# Designing a minibinder against a DUF559 domain protein

## The starting interface

The starting design is a 66-residue minibinder that lays two helices against a DUF559 domain-containing protein from Hyphomonadaceae. All structures and outcomes described here are computed predictions that no experiment has verified.

Target sequence: MPGSFSRKPEQTRRARELRQSASRTERRLWPLLSRGQMGASFRRQHPVGPYFLDYYCPSLKLAVEVDGDWHDEAADARRDAFLASKHITVLRIPVSHIDDSLAAVADRIRREVELRLRQKD

Starting binder: HLSRSEAFARWVASLARLGEREWEARVRNAEEGESEGAREREREDKRELDRERARLRRTYLAILAA

Modelled complex:
């Protein structure tokens, strides 16, 4: 039987297309998030319901996502509502910001992690 | 004597360079095909990159502690 991660063919094709774009981003961003280096442990491509999160920290319920230039606003709103119902916060990072200053992106992620860690204390 | 902001930016830049080294190693290992020798080189590459990552973090934390 297919596992819980079975997806429709259109979602598989979309995921492949996003991976092609994200492969350059993965080379730049994942080295920063891996091994708990920003203060929290992130997992890549974490499944939640019908969606996949680019990078997700379970202990802080914090997702980091890299966004391209064009979005479907209605689909984004539905996804945001679903993630909010799971108490997951999404920090969205435009690809252009990664290209402009990786350090600024890293600092933004670090500050968010630090804020959420203090709130758990 | 680096500011905390400068130390962080240097660390981030070093991690980005390490990520490019990881990518280069993945490409090289894929080009060599599948053999026990290739798998052993891949494991050694991973260990070397992990040691360097740890070294970069220690350097950064030492700067913050000064």
């Amino acid at each position: 039987m297919p596992g819980s991660f079975s997806r429709k063919p259109e979602q598989t094709r979309r995921a492949r297309e996003l991976r092609q774009s994200a492969s350059r981003t993965e080379r730049r961003l994942w080295p920063l998030l891996s091994r708990g280096q920003m203060g929290a442990s992130f997992r890549r491509q974490h499944p939640v319901g019908p969606y996949f999160l680019d990078y997700y920290c379970p202990s802080l319920k914090l997702a980091v996502e890299v966004d391209g230039d064009w979005h479907d606003e209605a689909a984004d709103a539905r996804r945001d509502a679903f993630l909010a119902s799971k108490h997951i916060t999404v920090l969205r990072i435009p690809v252009s910001h990664i290209d402009d200053s990786l350090a600024a992106v890293a600092d933004r992620i670090r500050r968010e992690v630090e804020l959420r860690l203090r709130q758990k204390d | 004597h680096l500011s905390r902001s400068e130390a962080f930016a240097r660390w981030v830049a070093s991690l980005a360079r390490l990520g490019e080294r990881e990518w280069e190693a993945r490409v090289r290992n894929a080009e060599e095909g599948e053999s026990e020798g290739a798998r052993e080189r891949e494991r050694e590459d991973k260990r070397e990159l992990d040691r360097e990552r740890a070294r970069l973090r220690r350097t950064y934390l030492a700067i913050l502690a000064a």

Helix 1 of the binder supplies a largely nonpolar face. Its F8 rests on target M38, A106, D107 and R110, and V12 sits against target L32, L102, A103 and A106. Nearby, W11 meets target Q37 and M38, while L15 meets target L32 and Q37. Farther along, E20 forms a salt bridge with target R27, and W23 leans on the same arginine.

Helix 2 faces the target loop that carries R35 and Q37. Binder D50 pairs with target R35, while binder K46 and R53 bring positive charge close to it. Each variant below is compared with its parent, the best design up to that point.

## Around the target loop

The substitution Y60R replaces a helix 2 tyrosine that only grazes target R110. Calculations indicate that it strongly disfavors complex formation. The variant has no reliable bound arrangement, so its contacts cannot be read, although repulsion between the new arginine and target R110 is a plausible cause. The parent is kept.

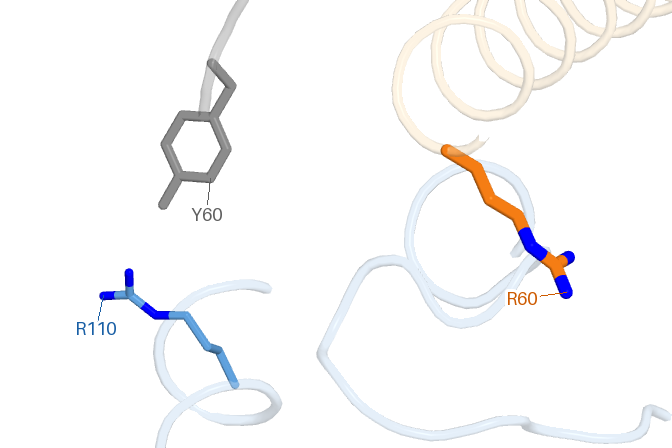
Y60R beside target R110, with the old side chain in gray, the new one in orange and the target in blue. Dashes in these pictures mark polar contacts in a single prediction; the description keeps to bonds found in a majority of the models.

R53Y changes the helix 2 arginine that lies against target R35 and Q37. This variant is predicted to bind more avidly than the parent, and it is carried forward. Y53 covers target P31, R35 and Q37, with a backbone hydrogen bond to Q37. Elsewhere, binder E22 gains a salt bridge to target R35, and binder K46 is no longer close to that charge. The ring probably helps by offering a broad packing surface without repelling R35.

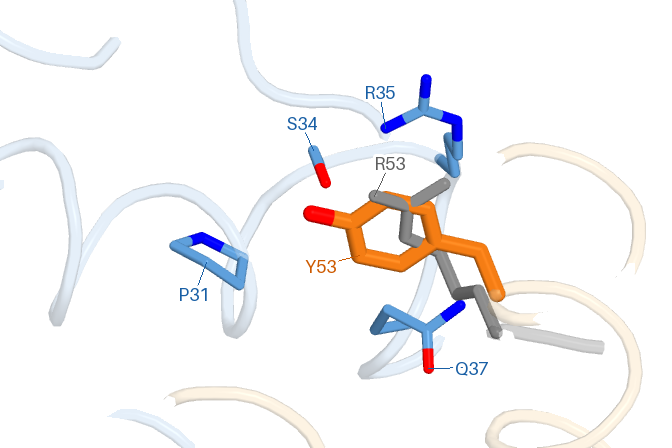
R53Y with target P31, S34, R35 and Q37.

W11Y alters the helix 1 tryptophan that rests on target Q37 and M38. Were the binder to take it on, the predicted result would be improved binding, so Y11 joins the parent. The tyrosine hydrogen-bonds to both the side chain and the backbone of target Q37, and binder F8 regains a contact with target M38 that lapsed with R53Y. A smaller ring tipped with a hydroxyl seems to suit this polar loop, even though some contacts elsewhere are lost.

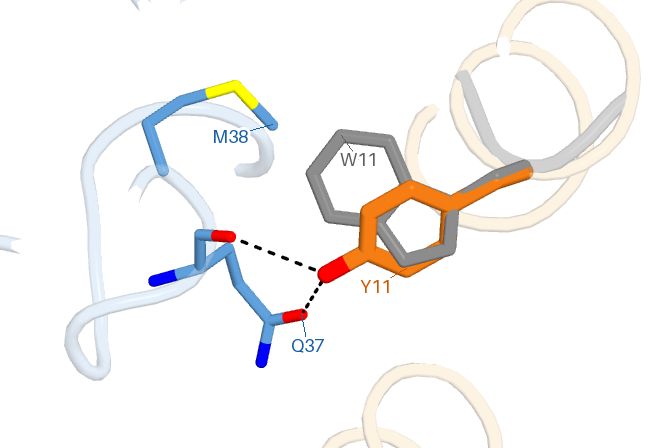
W11Y with target Q37 and M38.

## Along the face of helix 1

V12A shortens the binder valine that now sits against target L102, A103 and A106. It is expected to weaken binding greatly, and V12 stays. Alanine reaches only target A103, and binder Y53 loses its hydrogen bond to target Q37. Removing the valine's branches probably leaves this nonpolar patch underfilled.

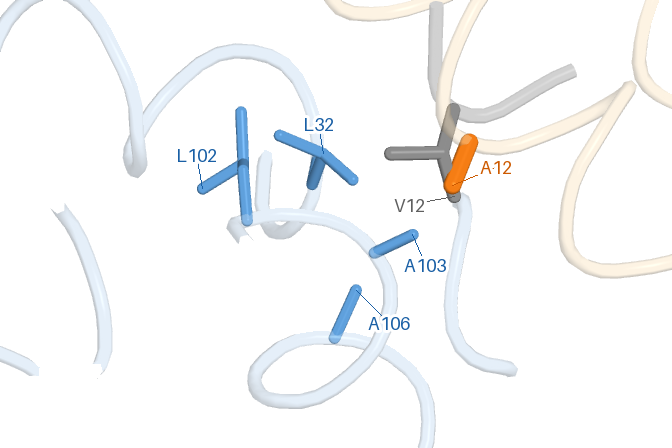
V12A with target L32, L102, A103 and A106.

E20N and R26H are made together. In the parent, E20 only brushes target R27, and R26 lies near the like charge of target R44. Predicted binding strength seems far lower than for the parent, and neither substitution is kept. The model finds no dependable placement for this binder, so contacts do not explain the loss, and neither change can be singled out.

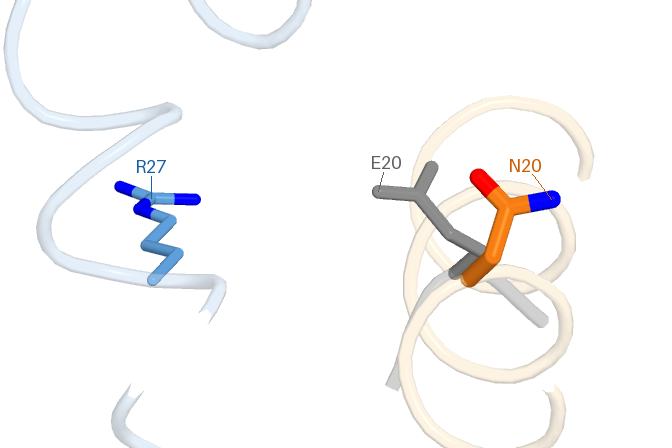
E20N with target R27.

## Toward the ends of the helices

Y60Q and L64I together alter the far end of helix 2, where neither parent residue holds a steady target contact. Calculations indicate that the pair favors complex formation, and both enter the parent. Q60 hydrogen-bonds to the backbone of target Q37, and I64 lies against target R110. Binder Y11 gives up its own bond to that backbone but gains contact with target M38, which F8 releases. Anchoring a loose helix end may explain the gain, though the share of each substitution is unknown.

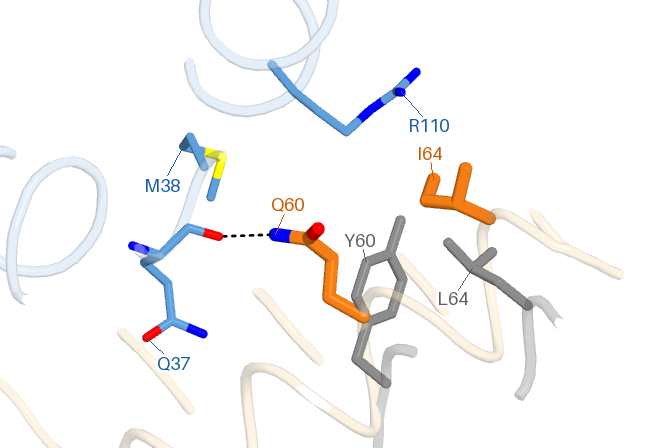
Y60Q and L64I with target Q37, M38 and R110.

A30E puts a charge on a helix 1 position with no lasting target contact. The variant is expected to bind about as well as the parent and is not adopted. The glutamate just grazes target A15, apparently too lightly to matter.

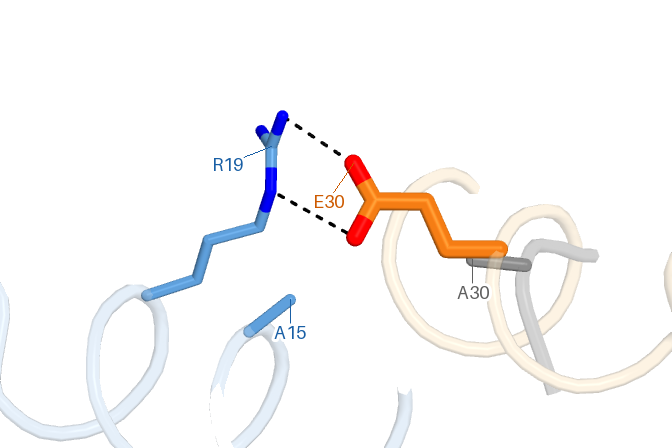
A30E with target A15 and R19.

## The nonpolar patch and the adjoining loop

V12M lengthens the binder side chain that meets target L102, A103 and A106. Were the binder to adopt it, the modelled result would be a large loss of binding, so valine is retained. No convincing complex emerges. Since alanine also fares badly, the site appears to select for size and shape, with methionine probably too long for the space.

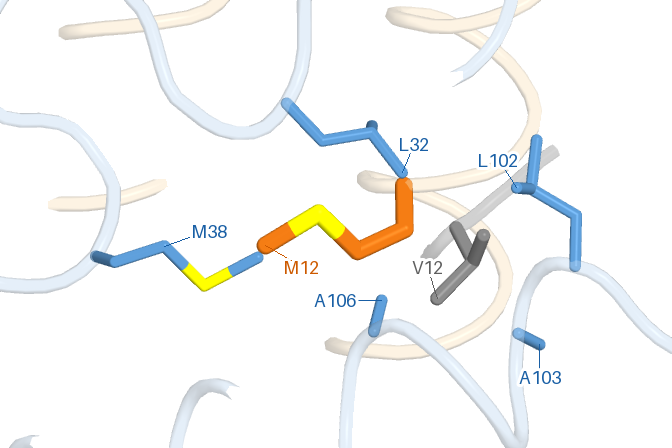
V12M with target L32, M38, L102, A103 and A106.

R57E reverses the charge of a helix 2 arginine that lies along target Q37 and hydrogen-bonds to its backbone. Binding is expected to weaken sharply, and R57 stays. The glutamate only skims target R35, G36 and Q37. Binder Q60 also loses its bond to the Q37 backbone, although Y11 regains one. Arginine can donate hydrogen bonds to a backbone carbonyl, and the shorter, negative glutamate presumably cannot fill that role.

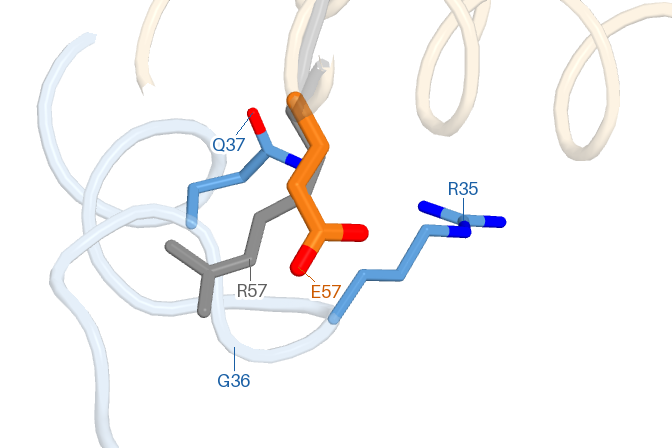
R57E with target R35, G36 and Q37.

L15F and I64H change both helices at once. In the parent, L15 nestles against target P31, L32 and Q37, and I64 touches target R110. Computed binding strength seems much lower than for the parent, and the pair is dropped. The variant cannot be placed reliably on the target. Phenylalanine may crowd its site, or histidine may pack poorly beside R110, but the two effects cannot be separated.

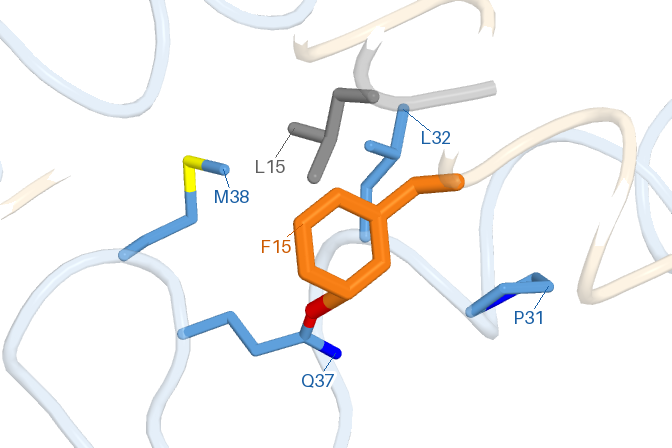
L15F with target P31, L32, Q37 and M38.

## The start of helix 1 and the aromatic contacts

S5E replaces a serine near the binder's amino terminus that has no steady partner on the target. Calculations indicate that it is neutral toward complex formation, and the parent is unchanged. The glutamate finds no partner either, which probably explains the indifference.

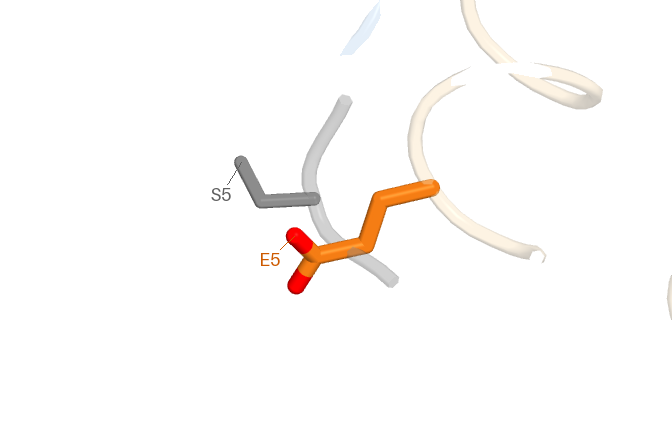
S5E, with no target residue near enough to be drawn.

Y53R restores the original arginine where the binder's tyrosine covers target P31, R35 and Q37. This variant is predicted to bind far less avidly than the parent, so Y53 remains. No well-defined complex forms in the model. The result agrees with the earlier, opposite substitution and suggests that a neutral ring suits the surroundings of target R35 better than another positive charge does.

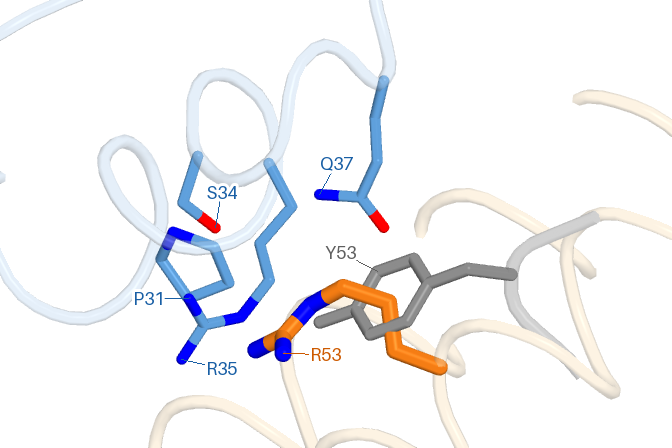
Y53R with target P31, S34, R35 and Q37.

Y11W restores tryptophan where the binder's tyrosine hydrogen-bonds to target Q37 and rests on target M38. Were the binder to revert, the predicted result would be a large loss of binding, and Y11 is kept. Tryptophan makes only glancing contact with those residues. Binder R57 and Q60 both lose their bonds to the Q37 backbone, and I64 leaves target R110. The bulkier ring may therefore disturb the seating of helix 2 as well as its own site.

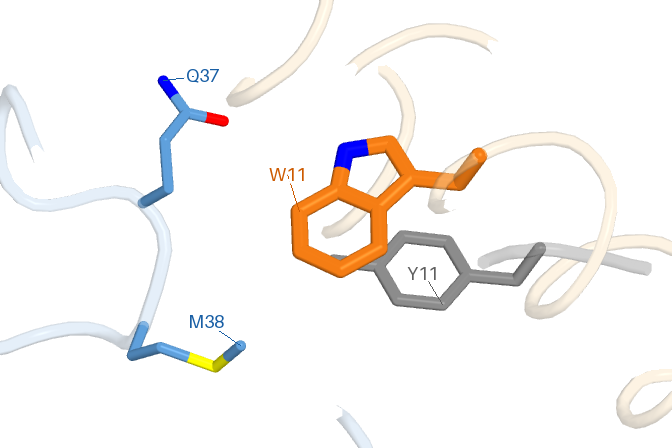
Y11W with target Q37 and M38.

W23L replaces the helix 1 tryptophan that leans on target R27. Binding is expected to stay about the same, and the parent keeps W23. Leucine lies against R27 too, suggesting that this contact does not need an aromatic ring.

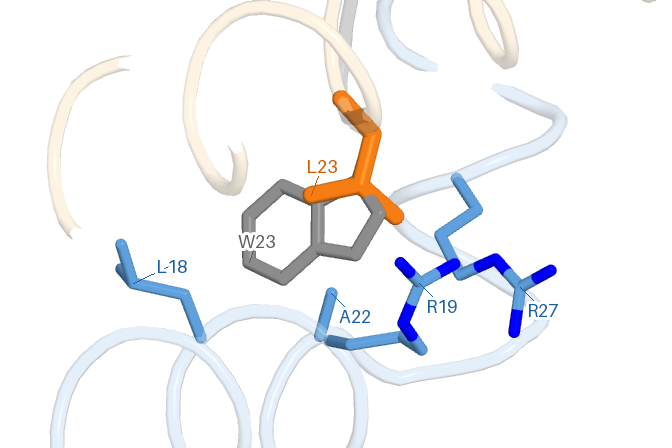
W23L with target L18, R19, A22 and R27.

W23Q puts a polar side chain in place of the same tryptophan beside target R27. Predicted binding strength seems level with the parent, which again stands. Glutamine maintains the contact, although the salt bridge between binder E20 and target R27 disappears. This edge of the interface appears tolerant, and that salt bridge seems dispensable here.

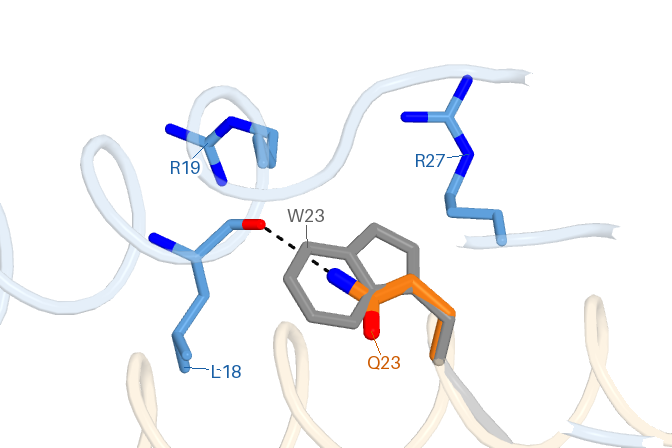
W23Q with target L18, R19 and R27.

## Across the two helices

V12M is now combined with K46E. Binder V12 sits against target L102, A103 and A106, while K46 on helix 2 has no persistent contact. Calculations indicate that the pair strongly disfavors complex formation, and it is set aside. No trustworthy bound structure results. V12M alone behaves the same way, so it is probably enough to account for the loss. K46E offers no rescue, and its own effect remains unknown.

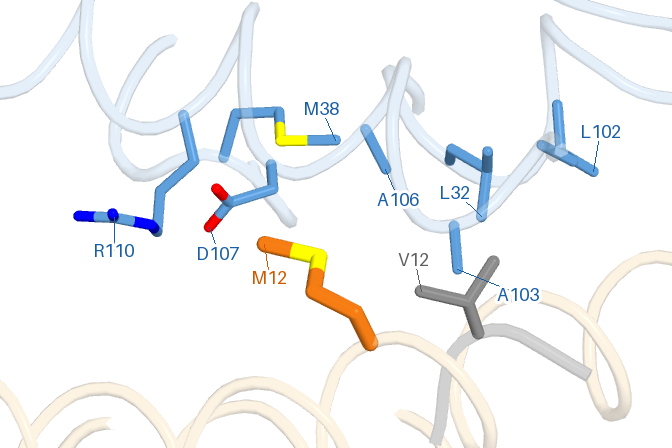
V12M with target L32, M38, L102, A103, A106, D107 and R110.

R57T places a short, neutral side chain where the binder's arginine runs along target Q37 and bonds to its backbone. The variant is predicted to bind much less avidly than the parent, so R57 is retained. Threonine does hydrogen-bond to Q37, and Y11 regains its backbone bond, but the arginine's contacts are gone and I64 parts from target R110. Taken with R57E, this suggests that the position depends on arginine's reach and its bond to the backbone, and that polarity alone is insufficient.

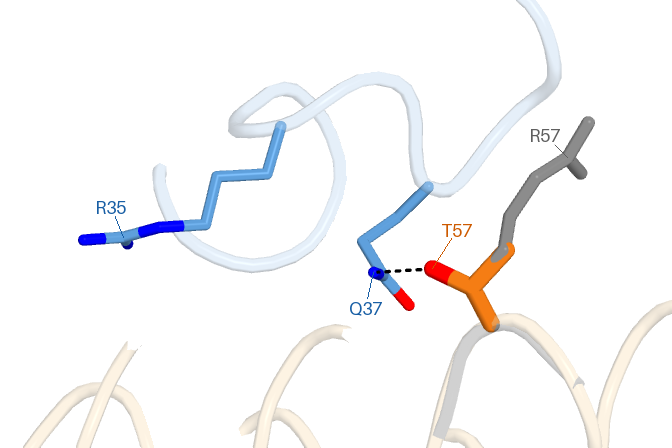
R57T with target R35 and Q37.

## The whole interface

The best design carries W11Y, R53Y, Y60Q and L64I, and it is predicted to bind far better than the starting design.

Final binder: HLSRSEAFARYVASLARLGEREWEARVRNAEEGESEGAREREREDKRELDREYARLRRTQLAIIAA

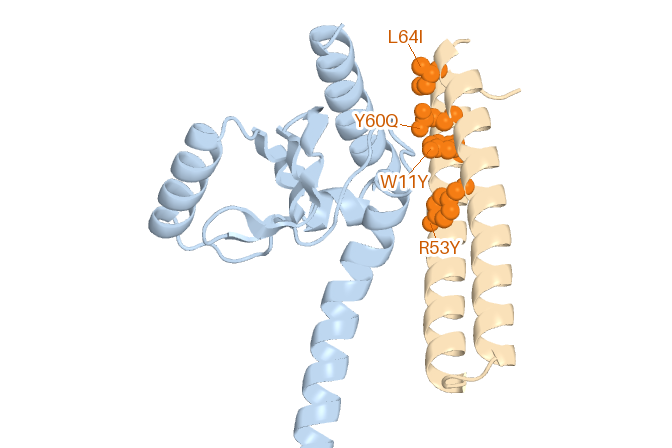
The final complex, with the target in pale blue, the binder in pale orange and the side chains that differ from the start as orange spheres.

The predictions favor a binder that fits closely against the target's nonpolar patch and surrounds target Q37 with hydrogen-bonding partners. On helix 1, position 12 prefers valine to both a smaller and a longer side chain against target L102, A103 and A106. F8 and L15 extend this packing, although neither is tested alone. Position 11 prefers tyrosine to tryptophan beside target Q37 and M38.

On helix 2, the predictions favor tyrosine at position 53 over target P31, R35 and Q37, and arginine at position 57 to reach the loop backbone. Glutamine at 60 and isoleucine at 64 are favored as a pair. The binder's acidic E22 and D50 complement target R35, while binder positions 5, 23 and 30 accept the substitutions tried without predicted benefit.

The changes to avoid are arginine at binder position 53 or 60, near the target's own arginines, tryptophan at 11, a size mismatch at 12, and a short or acidic residue at 57. The combinations E20N with R26H and L15F with I64H are also disfavored.